# Tuning an antibody against a polymer-forming cytoskeletal protein

The target is a polymer-forming cytoskeletal protein from Pelagibius. The site is a face of beta strands, with Ala73, Ala76 and Val93 amid polar and charged residues such as Glu58, Asp106 and Arg126. Neighboring loops add Glu60, Arg110 and a greasy stretch around Ile145 and Leu148.

Target sequence: MAKTFQPRRPVSAVDTALGVRPGAGVLGLAKSEPASQAAEARPEGTLIVGKGIFVKGEIESCLTLVVEGRVEASLAADDLKVRKDGVFGGNAVVETASIAGEFEGDLTVRGLLTIEAGGRVKGTIRYSEIVIQSGGQIRGDVGLIPALVADEDVA

The binder is an antibody Fv, with VH and VL each numbered sequentially.

Starting design: VH: EVQLVESGGSVVQPGRALRLSCAASGITFSSYFMYWVRQAPGKGLEWLGVIDKYGNFQYYADSVKGRFTISRDNSKNTLYLQMNSLRIEDTAVYYCAKSYTDYPGYGYGLNVWGQGTTVTVSS VL: QSVLTQPRSVSGSPGQSVTISCTGTSSDVRYYDYVSWYQQHPGKAPKFMIYDVSKRPSGVPDRFSGSKSGNTASLIISGLQAEDEADYYCSSSDVFGRTVFGGGTQLTVL

All structures here are modeled, so every contact and binding effect is a prediction, not a measurement. Each round makes swaps in the parent sequence, the best design up to that point.

## Round 1: VH Arg53, VH Ile106 and VL Leu96

Arginine in place of VH Lys53, isoleucine in place of VH Tyr106 and leucine in place of VL Phe96 are together predicted to weaken binding sharply. The variant has no reliable docked structure.

In the parent, Lys53 hydrogen-bonds to target Thr124. Tyr106 lies against target Ile145 and Leu148 and bonds to the Pro146 backbone, while Phe96 covers target Glu60, Ser74, Leu75 and Ala76. Three contact points change at once, so none can be singled out.

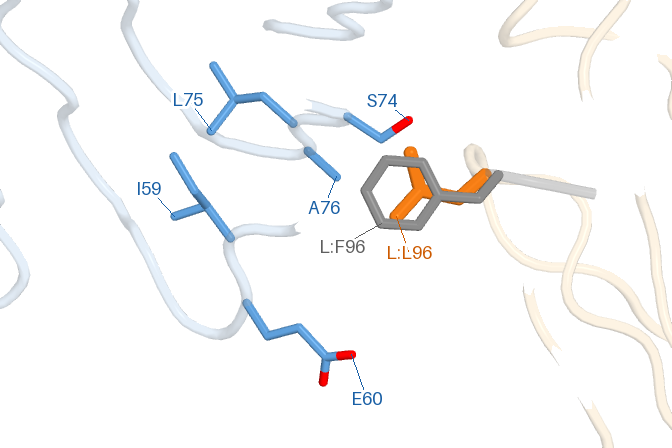
Leucine in place of VL Phe96 near target Glu60, Ser74, Leu75 and Ala76, with the old side chain gray, the new one orange and the target blue. Throughout, dashed lines are the polar contacts of just the one model drawn; a bond that most other predictions lack is treated as absent in the text.

## Round 2: VL Gly51

In predicted binding, glycine in place of VL Tyr51 is neither a gain nor a loss.

Neither residue at this framework position holds a contact with the target. The binder resettles, with VH Lys53 meeting target Asp106, VH Asp102 forming a salt bridge to target Arg126 and VL Tyr34 hydrogen-bonding to target Arg110. These additions bring no net benefit, and the parent stays.

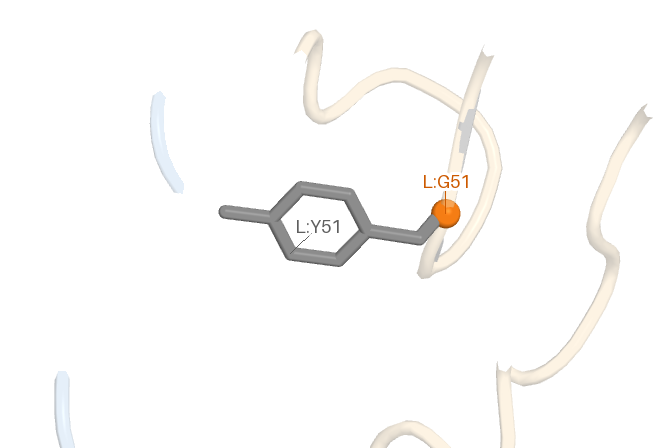
Glycine in place of VL Tyr51, with the old binder overlaid on the new pose.

## Round 3: VH Leu100

Introduced into CDR-H3, leucine in place of VH Tyr100 is a predicted setback.

Neither side chain engages the target consistently, but the pose moves and VL Asp94 ends up near target Glu60. Repulsion between these two acids may contribute to the loss.

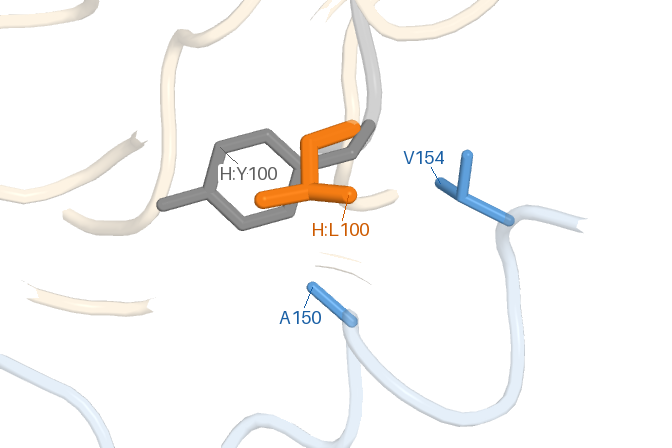
Leucine in place of VH Tyr100 near target Ala150 and Val154, with the old binder overlaid on the new pose.

## Round 4: VL Glu33

Glutamate in place of VL Asp33 makes modeled binding no different.

In CDR-L1, the aspartate has no lasting target contact, and the longer glutamate only grazes target Arg110, perhaps too lightly for the opposite charges to help. The VH Asp102 bridge to target Arg126 reappears as the pose shifts, but the swap is not kept.

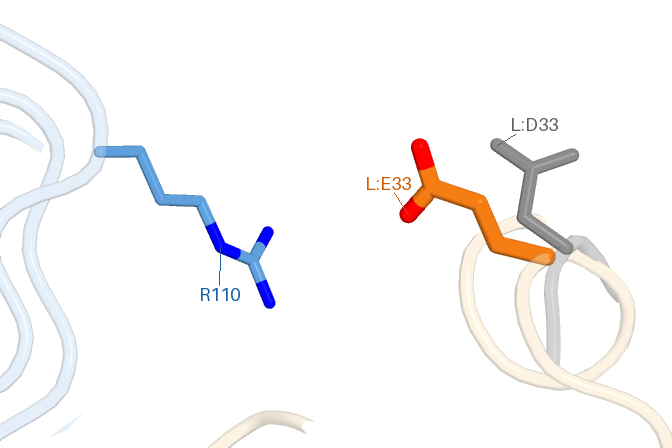
Glutamate in place of VL Asp33 beside target Arg110.

## Round 5: VH Ser53

In the computational screen, serine in place of VH Lys53 is predicted to weaken binding severely.

This single CDR-H2 swap leaves no dependable pose. Serine is probably too short to copy lysine's hydrogen bond to target Thr124, and it offers no positive charge to nearby target Asp106.

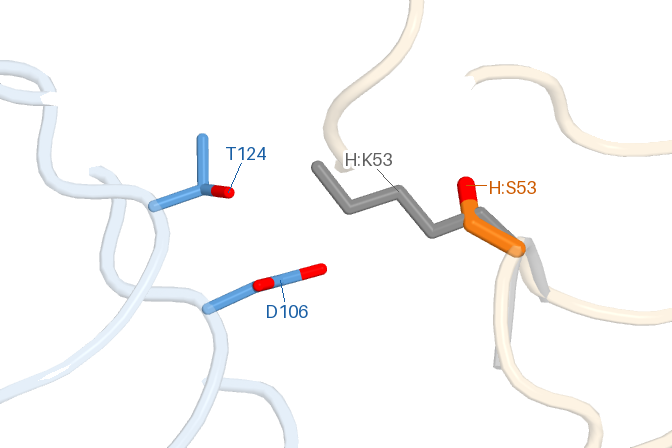
Serine in place of VH Lys53 near target Asp106 and Thr124, with the variant overlaid on the parent's pose.

## Round 6: VH Thr52, VH Ser57 and VL Tyr95

For predicted binding, threonine in place of VH Asp52, serine in place of VH Phe57 and tyrosine in place of VL Val95 are a long step backward.

In the parent, Asp52 brushes target Asn91, Phe57 rests on target Ala73, Gly90 and Asn91, and Val95 meets target Val93. The variant cannot be placed with confidence. Lost ring surface at 57 or crowding at 95 could be responsible, but this round cannot separate the three swaps.

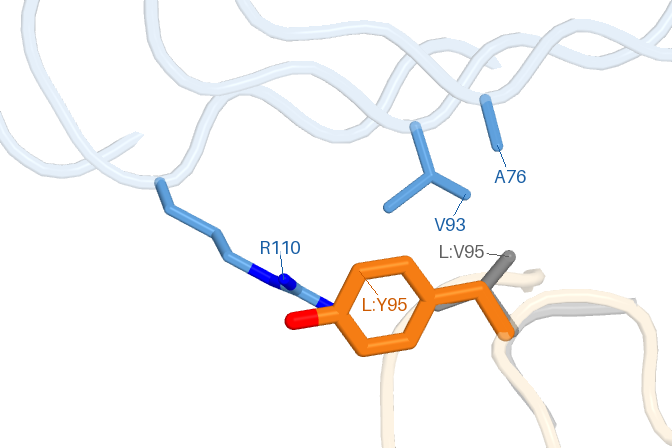
Tyrosine in place of VL Val95 near target Ala76, Val93 and Arg110, with the variant overlaid on the parent's pose.

## Round 7: VH Met110

Methionine in place of VH Leu110 is a neutral change for computed binding.

One hydrophobic CDR-H3 residue replaces another, and neither keeps hold of the target. A shift in pose lets VL Tyr34 bond to target Arg110, again without benefit. The parent stands.

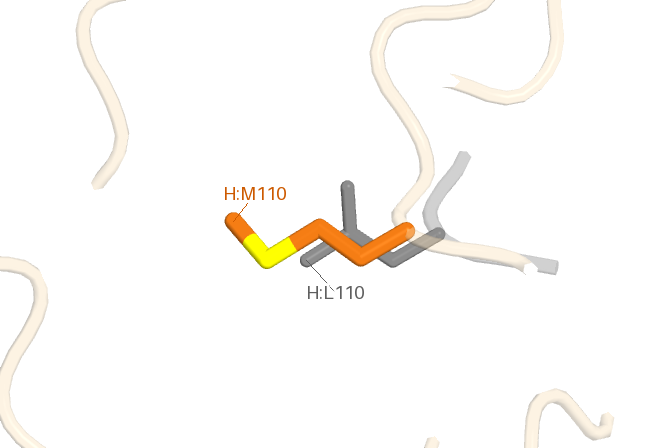
Methionine in place of VH Leu110, with no target residue close enough to show.

## Round 8: VH Leu57

Leucine in place of VH Phe57 makes predicted binding much weaker.

The ring's contacts with target Ala73, Gly90 and Asn91 give way to an uncertain pose. Small residues like alanine and glycine leave a shallow surface that suits a flat ring, and a branched leucine likely covers it poorly. The serine in round 6 fits the same reading.

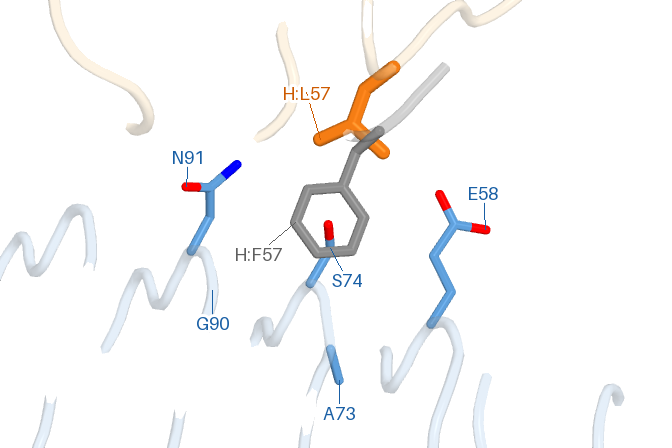
Leucine in place of VH Phe57 near target Ala73, Gly90 and Asn91.

## Round 9: VH Ile54, VH Phe100 and VL Val51

Isoleucine in place of VH Tyr54, phenylalanine in place of VH Tyr100 and valine in place of VL Tyr51 are predicted to strengthen binding. All three enter the parent sequence.

Position 54 gives up its contact with target Asp106, and the other two positions still have no consistent partner. In the shifted pose, VH Lys53 meets Asp106, VH Asp102 pairs with target Arg126, and VH Phe57 leaves target Gly90. Lysine seems a better neighbor for an aspartate than a ring does, but both new contacts also appeared in round 2 without a gain. The contacts leave this improvement unexplained, and no single swap earns the credit.

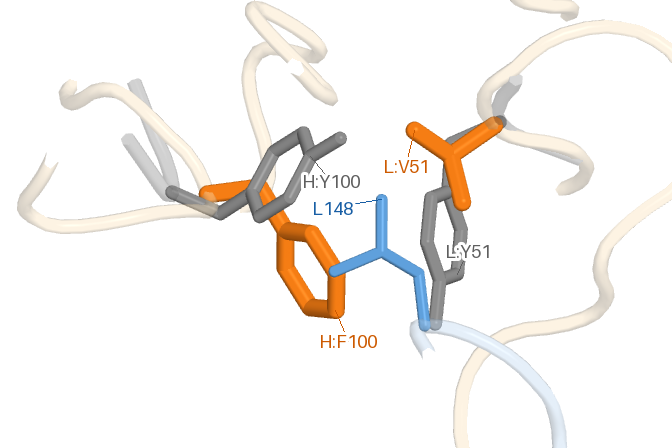
Valine in place of VL Tyr51 and phenylalanine in place of VH Tyr100 near target Leu148, with the old binder overlaid on the new pose.

## Round 10: VL Met30, Val55 and Trp98

In modeled binding, methionine in place of VL Arg30, valine in place of VL Lys55 and tryptophan in place of VL Arg98 fall a step behind the parent.

Position 30 has no firm contact either way. Position 55 moves from target Leu148 to Val149, and position 98 trades its salt bridge with target Glu60 for contact with target Phe5. Losing that charge pair is a plausible cause, though three positive charges disappear together.

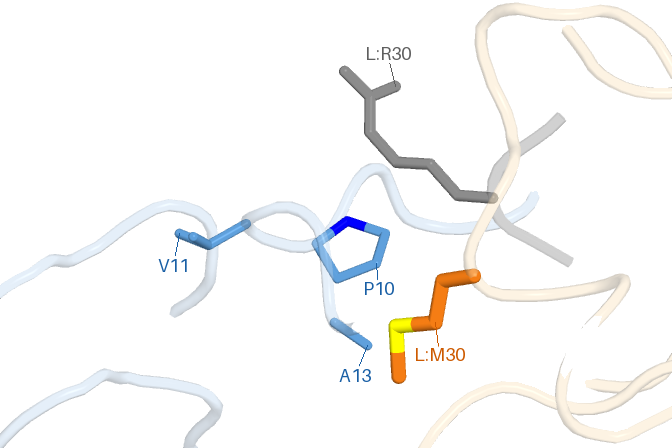
Methionine in place of VL Arg30 near target Pro10, Val11 and Ala13, with the old binder overlaid on the new pose.

## Round 11: VH Val104

Introduced into CDR-H3, valine in place of VH Pro104 is a predicted improvement, and it joins the parent sequence.

Valine keeps proline's contacts with target Val93 and Asp106 and its backbone hydrogen bond to target Thr108, while also reaching target Asn91. Its branched side chain and freer backbone may fit the strands more closely. VL Tyr34 also bonds to target Arg110 as the pose adjusts, although that bond accompanied no gain earlier.

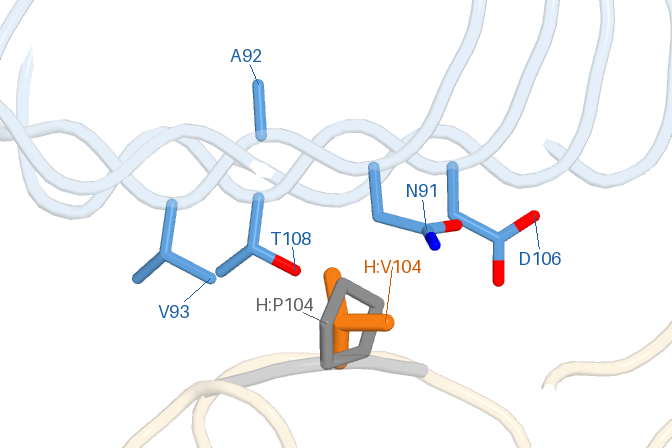
Valine in place of VH Pro104 among target Asn91, Val93, Asp106 and Thr108.

## Round 12: VH Met110

In the updated parent, methionine in place of VH Leu110 leaves expected binding about the same.

The pose moves, but neither residue holds on to the target, echoing round 7. Leucine stays.

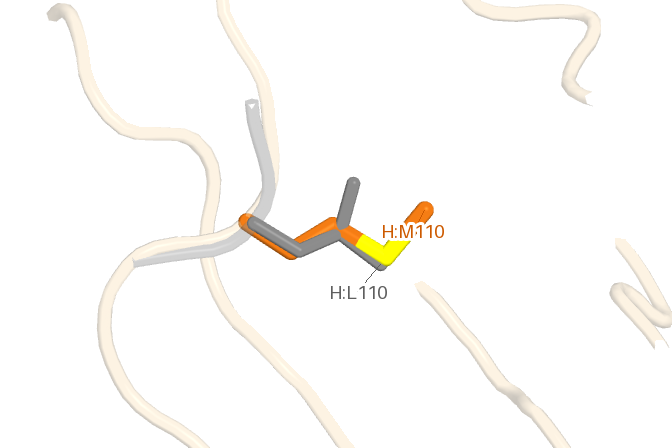
Methionine in place of VH Leu110, with the old binder overlaid on the new pose.

## Round 13: VH Leu100, VH Asp111 and VL Glu33

Leucine in place of VH Phe100, aspartate in place of VH Asn111 and glutamate in place of VL Asp33 are predicted to leave binding essentially unchanged.

Phe100 now rests against target Leu148 in the parent, and leucine only skims it. Positions 111 and 33 lack stable contacts before and after, while VL Lys55 picks up target Val149. Small effects may cancel, and none of the swaps is kept.

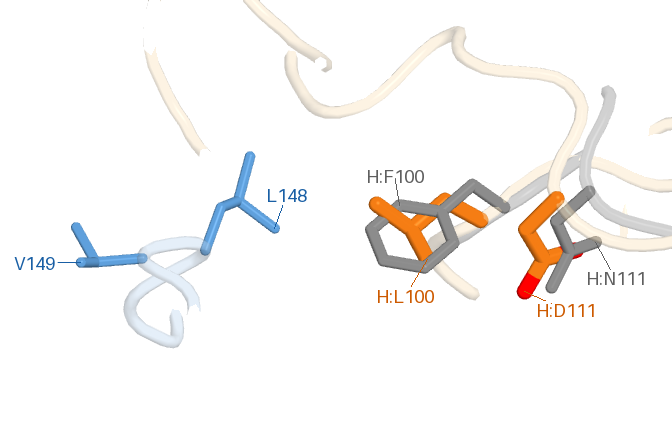
Leucine in place of VH Phe100 and aspartate in place of VH Asn111, shown with target Leu148 and Val149.

## Round 14: VH Leu100

On its own, leucine in place of VH Phe100 is neither a gain nor a loss in predicted binding, so the parent is retained.

The contact with target Leu148 fades, as does one between VH Tyr106 and target Thr108, yet neither seems essential. Since leucine was a setback against tyrosine in round 3, its effect apparently depends on the surrounding sequence.

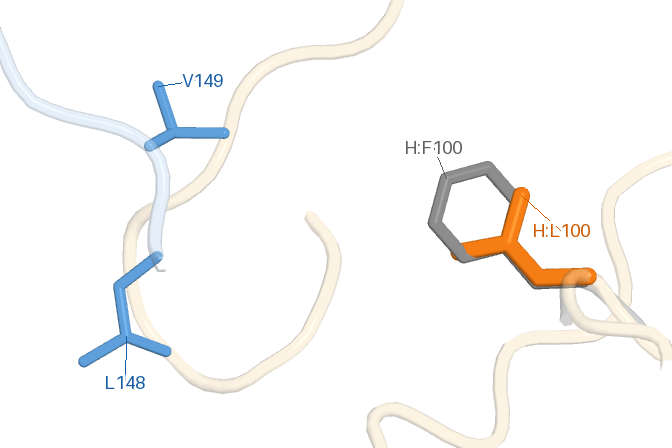
Leucine in place of VH Phe100 near target Leu148 and Val149.

## The resulting design

The best design comes from round 11 and carries VH Ile54, Phe100 and Val104 with VL Val51. It is predicted to bind far better than the start, with moderate confidence in the modeled interface.

Final design: VH: EVQLVESGGSVVQPGRALRLSCAASGITFSSYFMYWVRQAPGKGLEWLGVIDKIGNFQYYADSVKGRFTISRDNSKNTLYLQMNSLRIEDTAVYYCAKSFTDYVGYGYGLNVWGQGTTVTVSS VL: QSVLTQPRSVSGSPGQSVTISCTGTSSDVRYYDYVSWYQQHPGKAPKFMIVDVSKRPSGVPDRFSGSKSGNTASLIISGLQAEDEADYYCSSSDVFGRTVFGGGTQLTVL

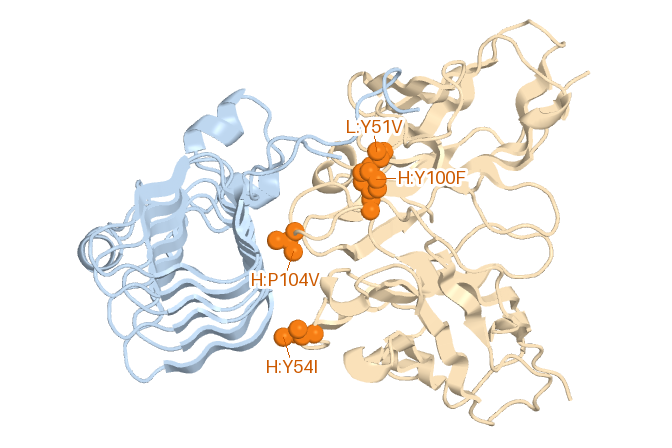
The final complex, with the target pale blue, the binder pale orange and side chains that differ from the start as orange spheres.

## What this target wants

The predictions favor a long, positive lysine at VH 53, reaching target Asp106 and Thr124, and a flat aromatic ring at VH 57, over target Glu72 and Ala73. At VH 104 they prefer valine to proline, against target Asn91, Val93 and Asp106. Single swaps support all three choices.

Other preferences rest on modeled contacts or grouped swaps. Aromatic VH Tyr106 spans target Thr108, Arg110 and Ile145, and VL Phe96 covers target Ser74 through Ala76. Positive VL Arg98 pairs with target Glu60, and negative VH Asp102 with target Arg126, though it also sits near the like-charged target Asp141.

The models argue against shortening VH Lys53 or removing the ring at VH 57 and, more tentatively, against stripping positive charges from VL or bringing an acid near target Glu60. VH 110 and VL 33 tolerate conservative swaps without a predicted gain.